# Editing a minibinder against a ParD family antitoxin

The target is a type II toxin-antitoxin system ParD family antitoxin.

Target sequence: MTVKASVSISDQQDAFARRLVEEGRYSSVSAVVQQGLELLREQTEMKEAELAALRGLIEERSKGPFLNAEESSRRIDALIARKKAEYGF

Starting binder: GEEDNLKGLDGMIEEVFERPSLSIKDKLDLLAMAVKFPSKESKEEGEREEFISDISKKIKELLEIEENLSEEEANKFIEEFKKKVEE

The two are predicted to dock like this:
């Protein structure tokens, strides 16, 4: 099922889409736009799934037991030190 | 080791920052939740405030390192982060 919609795209986006059609990679500019929306949908769903998974992980770990504040602080300082070494600071 | 990282706040911070597909806002929203639960175990108001302040400074440093933010940019994000932790 297809819905017709009017959208504005930039000259660069139009030129890119038309080049892909000319190369035979897509049947029309509309097909290029449809594929771009599908990729964005998939990307968005993957991000949402990743956020949900991390939220669930945090919620599960948040049932405790917790490390005390000093040990937490020490471990995060160690993380920072590792990252600084990795980036050459 | 690795099991300790999965159980501690440091491990949760590392996991979140390892996700390049997530925006800085998304990362900080997750971390606010992660800090909020341990901070609620403090029995005294002063301990909670110190904990949040200490962790916020460290997260700010990670923003500067991992996300290449200037101090000014990182401060803006950390102000929002603190508000979420205290909600």
């Amino acid at each position: 099922m297809t819905v017709k919609a009017s959208v504005s795209i930039s000259d660069q986006q139009d030129a890119f889409a038309r080049r892909l059609v000319e190369e035979g990679r897509y049947s029309s500019v509309s097909a290029v736009v449809q594929q771009g929306l599908e990729l964005l949908r998939e990307q968005t769903e993957m991000k949402e799934a990743e956020l949900a998974a991390l939220r669930g992980l945090i919620e599960e770990r948040s049932k405790g037991p917790f490390l005390n504040a000093e040990e937490s602080s020490r471990r995060i300082d160690a993380l920072i030190a590792r990252k600084k070494a990795e980036y050459g600071f | 080791g690795e099991e300790d990282n999965l159980k501690g706040l440091d491990g949760m911070i590392e996991e979140v920052f390892e996700r390049p597909s997530l925006s800085i806002k998304d990362k900080l929203d997750l971390l606010a939740m992660a800090v909020k639960f341990p901070s609620k175990e403090s029995k005294e108001e002063g301990e909670r405030e110190e904990f949040i302040s200490d962790i916020s400074k460290k997260i700010k440093e990670l923003l500067e390192i991992e996300e290449n933010l200037s101090e000014e940019e990182a401060n803006k994000f950390i102000e929002e982060f603190k508000k979420k932790v205290e909600e």

All complexes here are computer models, and all binding outcomes are predictions drawn from them, not measurements.

## E14I+L62I

How does E14I+L62I compare with the starting binder, the first template?

Predicted affinity decreases, so the template stays. Binder Ile14 still touches target Leu79 but cannot keep glutamate's salt bridge to Arg82. Binder Ile62 meets target Ile80, as leucine does. The lost charge or isoleucine's different branching could be responsible.

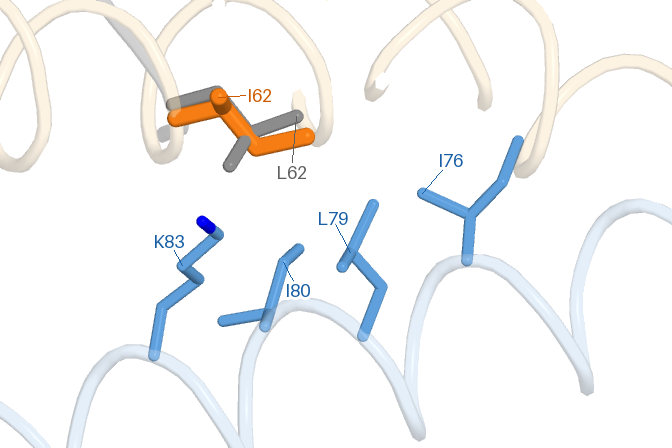
L62I beside target Ile76, Leu79, Ile80 and Lys83, with the old side chain gray, the new one orange and target residues blue. Only one of the repeated predictions is pictured each time, with dashes for its possible hydrogen bonds; the text goes by what most predictions agree on, which may be fewer bonds.

## D26Y+F37V

What does D26Y+F37V do?

It is computed to be unfavorable and is dropped. Binder Tyr26 touches only target Leu51, just as aspartate does. The smaller Val37 keeps target Phe66 but loses Ser62, so a shorter reach may be part of the cost.

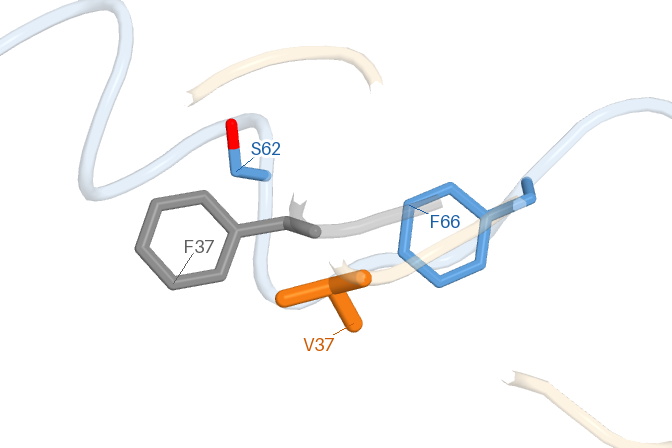
F37V with target Ser62 and Phe66.

## L6M+L30F

Does L6M+L30F help or hurt?

This mutant is predicted to bind more weakly and is set aside. Binder Met6 gains a backbone hydrogen bond to target Arg61. Binder Phe30 meets the same target residues as leucine: Leu51, Leu54, Arg55 and Ile58. The rigid ring may fit this largely nonpolar patch less well.

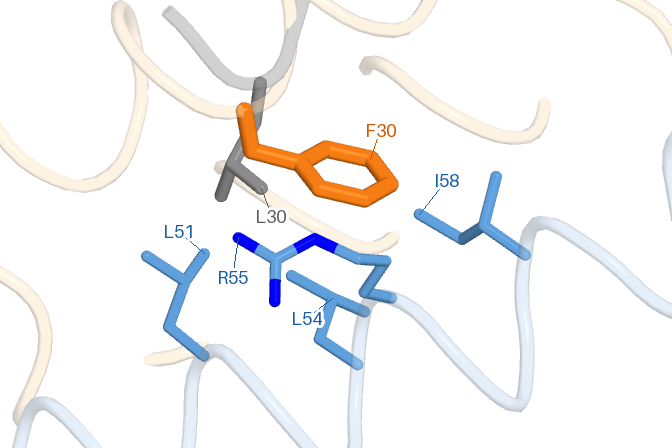
L30F among target Leu51, Leu54, Arg55 and Ile58.

## K7F+E66V

K7F+E66V removes two charges; what follows?

The pair is predicted to be tolerated, without displacing the template. Binder Phe7 rests against target Arg61, which lysine only grazes. Binder Val66 gives up a salt bridge to target Lys83 and a hydrogen bond to Tyr87, but lies against both. Nonpolar contact may offset the lost polar bonds.

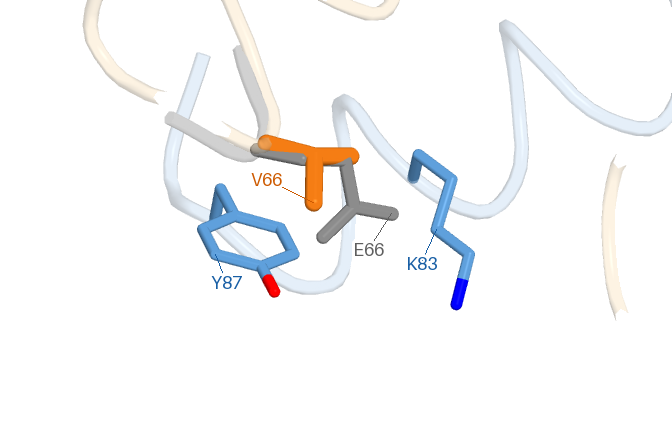
E66V beside target Lys83 and Tyr87.

## E61L+E66R

How does the binder's third helix take E61L+E66R?

Predicted affinity hardly moves, and the template stands. Binder Leu61 keeps target Ile80 but loses the Lys84 salt bridge. Binder Arg66 still hydrogen bonds to target Tyr87 but leaves Lys83, which pairs with binder Glu14 instead, perhaps compensating.

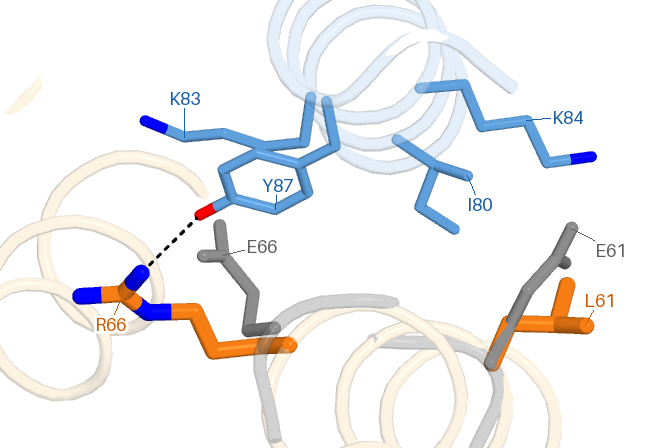
E61L and E66R with target Ile80, Lys83, Lys84 and Tyr87.

## E15K+L62Y

What comes of E15K+L62Y?

The mutant is expected to bind about equally well and is not adopted. Binder Tyr62 spreads from target Ile80 to Leu79 and Lys83, suggesting room for a ring, while binder Lys15 reaches target Leu54 and Leu57. Losses may balance these gains: binder Leu9 leaves target Ile76, and binder Glu14 loses its bridge to target Arg82.

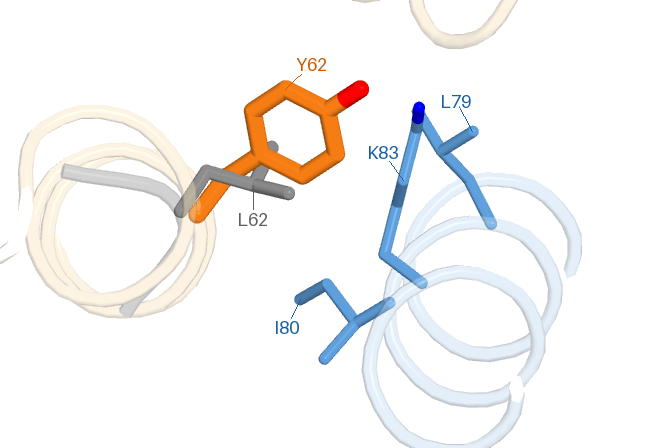
L62Y against target Leu79, Ile80 and Lys83.

## D10E+L62A

D10E+L62A lengthens one side chain and shortens another; how does it fare?

It is predicted to be damaging and is discarded. Binder Glu10 adds a salt bridge to target Arg75, but Ala62 no longer reaches target Ile80. Losing that hydrophobic contact plausibly outweighs the new bridge. Binder Lys7 also approaches the like-charged target Arg61.

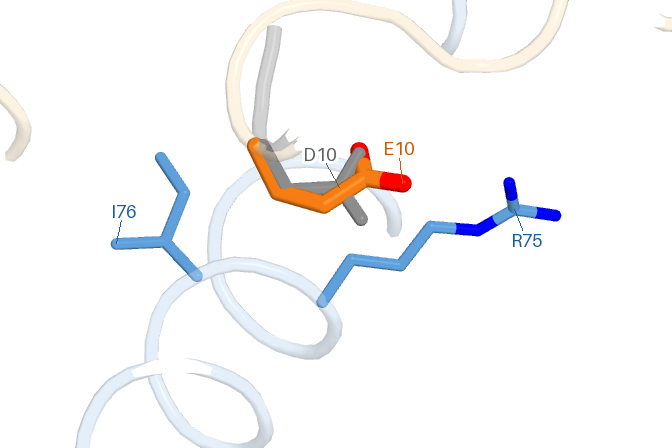
D10E near target Arg75 and Ile76.

## G11A+E15K

What is the effect of G11A+E15K in the binder's first helix?

It is computed to be neutral, leaving the template in place. Binder position 11 has no lasting target contact before or after, and Lys15, like glutamate, only brushes target Leu54.

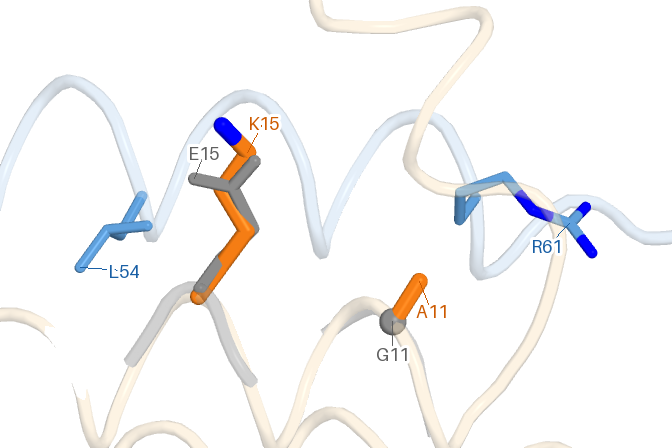
G11A and E15K with target Leu54 and Arg61.

## E15K+E61K

What happens when E15K+E61K reverses two charges?

Predicted affinity stays about level, and neither edit is kept. Binder Lys15 leans on target Leu54. Binder Lys61 holds target Ile80 but loses Lys84, again suggesting that this salt bridge is dispensable.

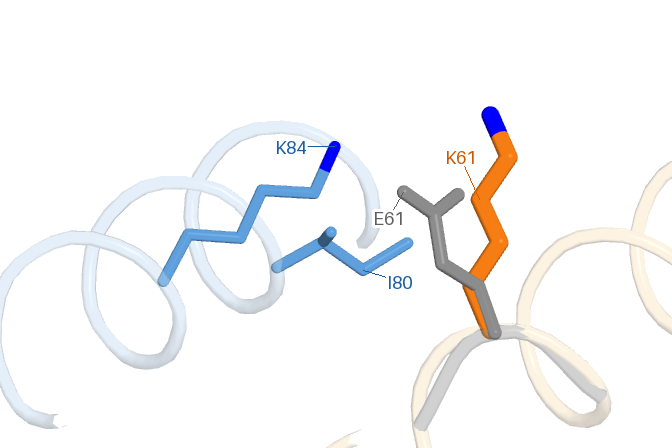
E61K beside target Ile80 and Lys84.

## L6F+I65M

How do the nonpolar swaps L6F+I65M turn out?

They are predicted to be tolerated, and the template is unchanged. Binder Phe6 settles against target Arg61. Binder Met65 keeps target Lys84 and Tyr87 and trades Phe89 for Lys83, so another sizable hydrophobic side chain seems able to serve here.

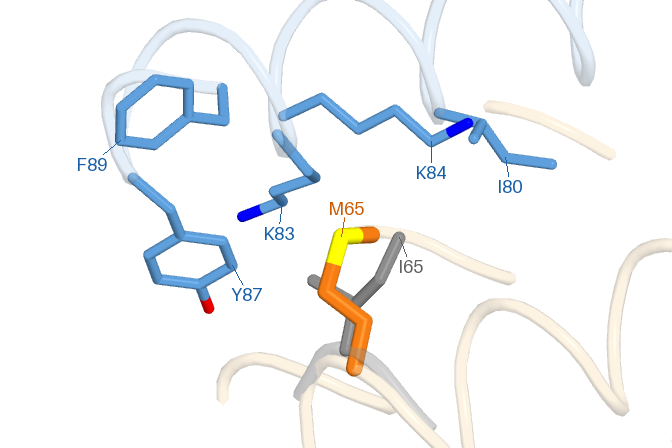
I65M among target Ile80, Lys83, Lys84, Tyr87 and Phe89.

## N5E+L6M

What does N5E+L6M do in the binder's opening loop?

Predicted binding is much the same, so the edits are left behind. Binder Glu5 skims target Arg61, and Met6 again forms a backbone hydrogen bond to it. Tolerance of L6M here points to L30F as the likelier cause of the earlier decline.

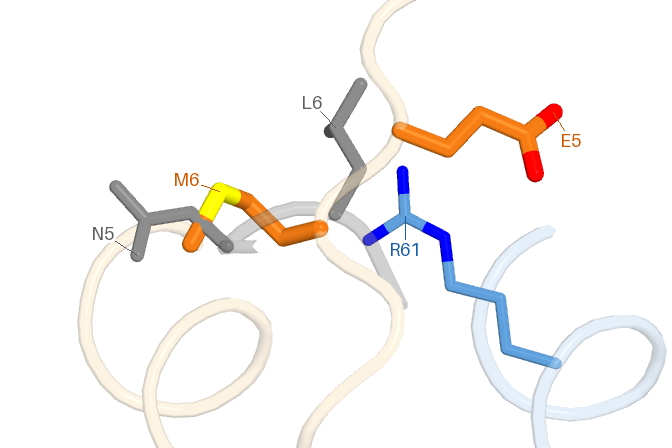
N5E and L6M near target Arg61.

## M12W+D26E

M12W+D26E enlarges two side chains; what follows?

Predicted affinity increases, and this mutant becomes the template. In the first helix, binder Trp12 keeps methionine's contacts with target Ile58 and Arg61 and adds Leu57. In the second, Glu26 stays on target Leu51 and gains a salt bridge to Lys47. Both the broad ring and the longer acid could contribute, and their effects cannot be separated.

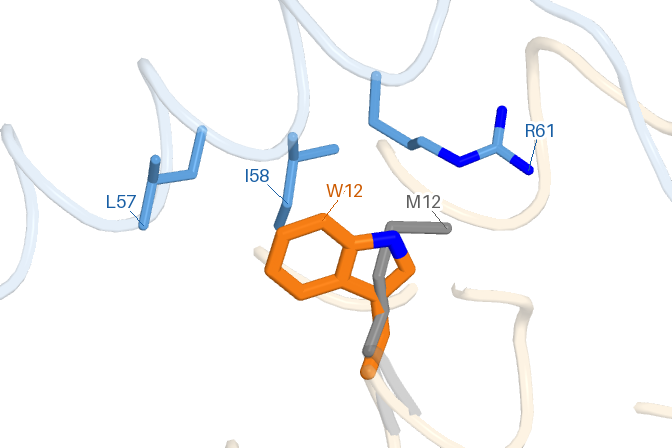
M12W against target Leu57, Ile58 and Arg61.

## K7F+E66I

How does K7F+E66I compare with the new template?

It is expected to be a similar binder and is not carried forward. Binder Phe7 replaces a backbone hydrogen bond to target Arg61 with packing. Binder Ile66 lies against target Lys83 and Tyr87 without glutamate's polar bonds, which again appear optional.

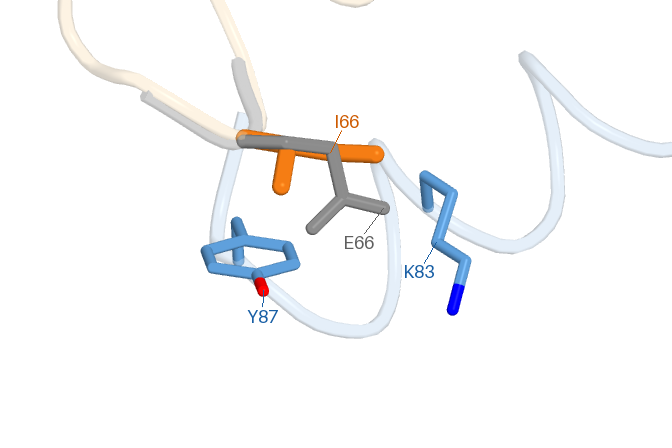
E66I with target Lys83 and Tyr87.

## F37E+K57Q

Does F37E+K57Q help or hurt?

The pair is predicted to be advantageous and joins the template. Binder Glu37 touches target Ser62 and Phe66, as phenylalanine does, while position 57 has no persistent target contact either way. These contacts do not explain the gain.

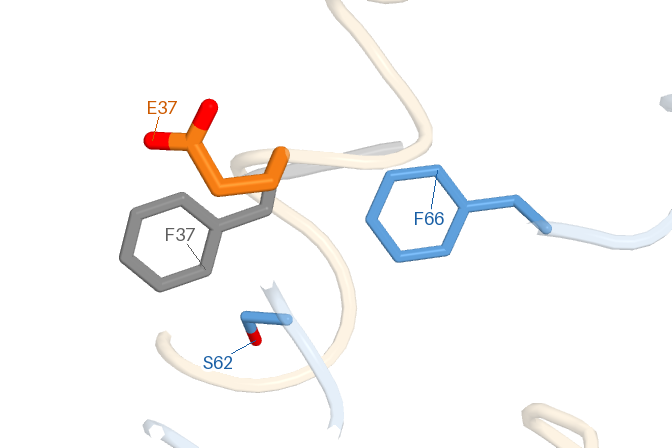
F37E beside target Ser62 and Phe66.

## I13W+L22H

What comes of adding two rings with I13W+L22H?

The mutant is predicted to bind far more weakly and is rejected. Binder Trp13 keeps target Leu79 but loses Ile76. In a loop, binder His22 retains target Leu51, reaches Lys47 and hydrogen bonds to Glu50. However, binder Ser21 loses its own bond to that glutamate, and binder Leu30 leaves target Leu51. The rings may disrupt a fit suited to aliphatic side chains.

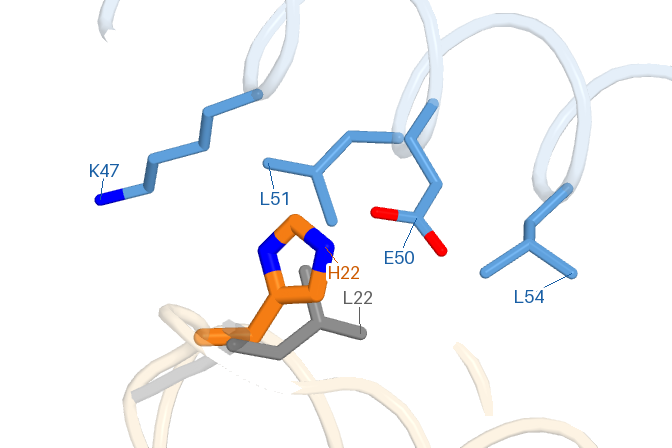
L22H among target Lys47, Glu50, Leu51 and Leu54.

## R19K+K58M

How does R19K+K58M fare?

Predicted affinity decreases sharply, and the template holds. Binder Lys19 keeps arginine's salt bridge to target Glu50 and contact with Leu54, though it no longer packs against Glu50. Binder Met58 still touches target Ser73, Ile76 and Ile80, but lacks the amine that hydrogen bonds to Ser73 and pairs with Asp77. Those losses are a plausible cause, although R19K may share the blame.

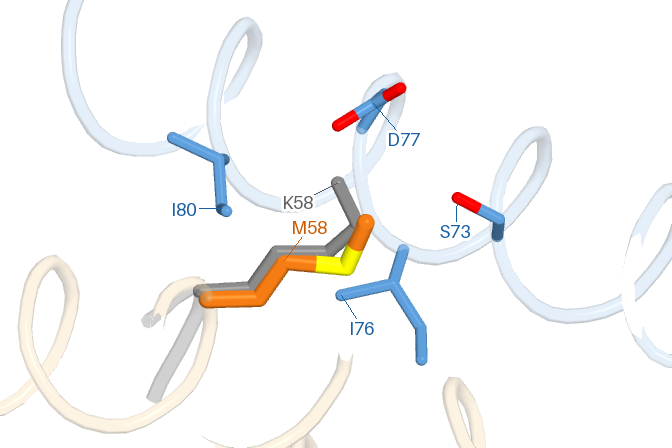
K58M with target Ser73, Ile76, Asp77 and Ile80.

## K7E+I65S

What is the effect of K7E+I65S?

This mutant is expected to be a weaker binder and is dropped. The small, polar Ser65 loses isoleucine's contacts with target Lys84, Tyr87 and Phe89. Binder Glu7 trades a backbone hydrogen bond to target Arg61 for packing, as the tolerated Phe7 does, making position 65 the likelier cause.

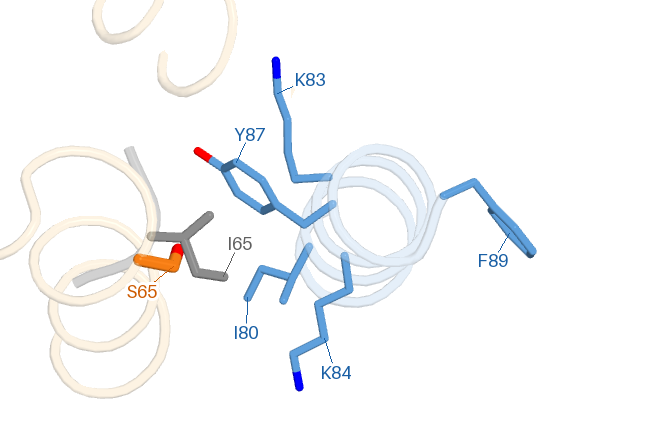
I65S near target Ile80, Lys83, Lys84, Tyr87 and Phe89.

## L30A+K58R

Where does L30A+K58R leave the binder?

It is computed to be strongly unfavorable and is not kept. Binder Ala30 retains target Leu54 but loses Leu51, Arg55 and Ile58. Binder Arg58 preserves the salt bridge to target Asp77 but not the hydrogen bond to Ser73. Either loss could matter, and the binder's opening loop also sheds contacts.

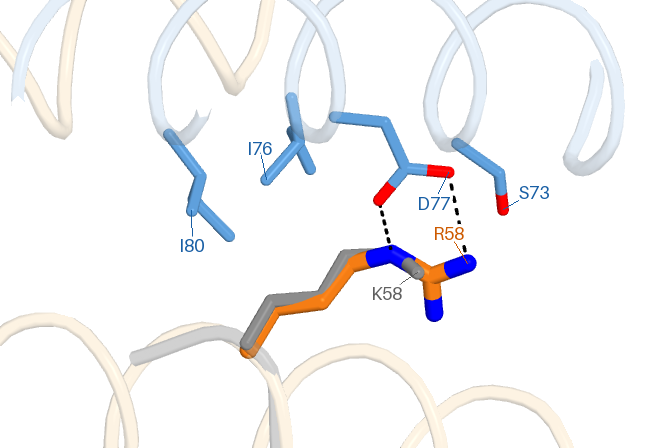
K58R beside target Ser73, Ile76, Asp77 and Ile80.

## E3M+E14D

What does E3M+E14D change?

The pair is predicted to be tolerated, and the template stays. Binder Met3 keeps a backbone hydrogen bond to target Arg75 and adds contact with Leu67. Binder Asp14 remains on target Leu79 and moves its salt bridge from Arg82 to Lys83, apparently an even trade.

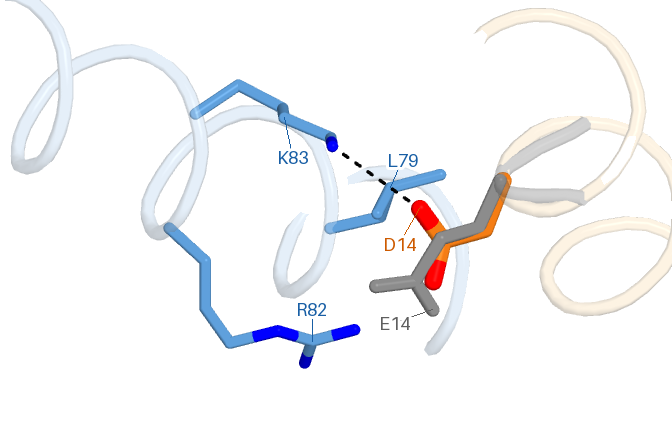
E14D with target Leu79, Arg82 and Lys83.

## What this target wants from a binder

The best design carries M12W+D26E+F37E+K57Q and is predicted to bind far more tightly than the starting binder, with a confidently modeled interface.

Final binder: GEEDNLKGLDGWIEEVFERPSLSIKEKLDLLAMAVKEPSKESKEEGEREEFISDISQKIKELLEIEENLSEEEANKFIEEFKKKVEE

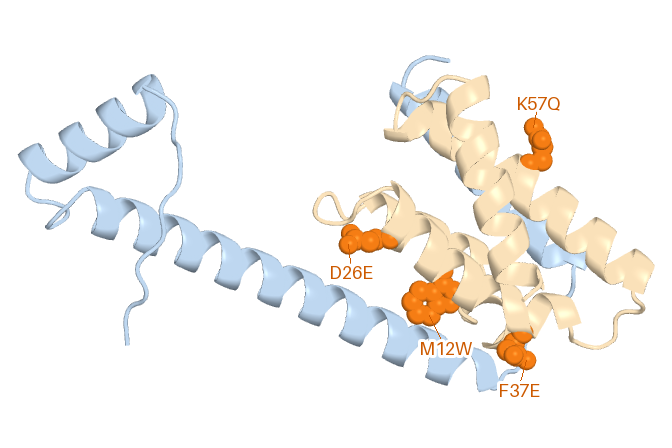
The final complex, with the target pale blue, the binder pale orange and side chains that differ from the start as orange spheres.

The predictions favor covering two hydrophobic stretches on the target's helices. Along target Leu51, Leu54, Leu57 and Ile58, they favor binder Leu22, Leu30 and a broad Trp12. From target Ile76 to Phe89, they favor binder Ile13, leucine or tyrosine at 62, and isoleucine or methionine at 65.

Among polar residues, they favor binder Lys58, which engages both target Ser73 and Asp77, along with Arg19 facing target Glu50 and Glu26 facing target Lys47. Binder Glu37 with Gln57 is also favored, for unclear reasons. Binder positions 15, 61 and 66 accept changes of charge with little predicted effect.

The predictions argue against small side chains at binder positions 30, 62 and 65, against methionine or arginine at 58, and against Phe30. The pairs I13W+L22H, D26Y+F37V and E14I+L62I are also disfavored. Because every mutant carries two edits, each preference at a single position remains an inference.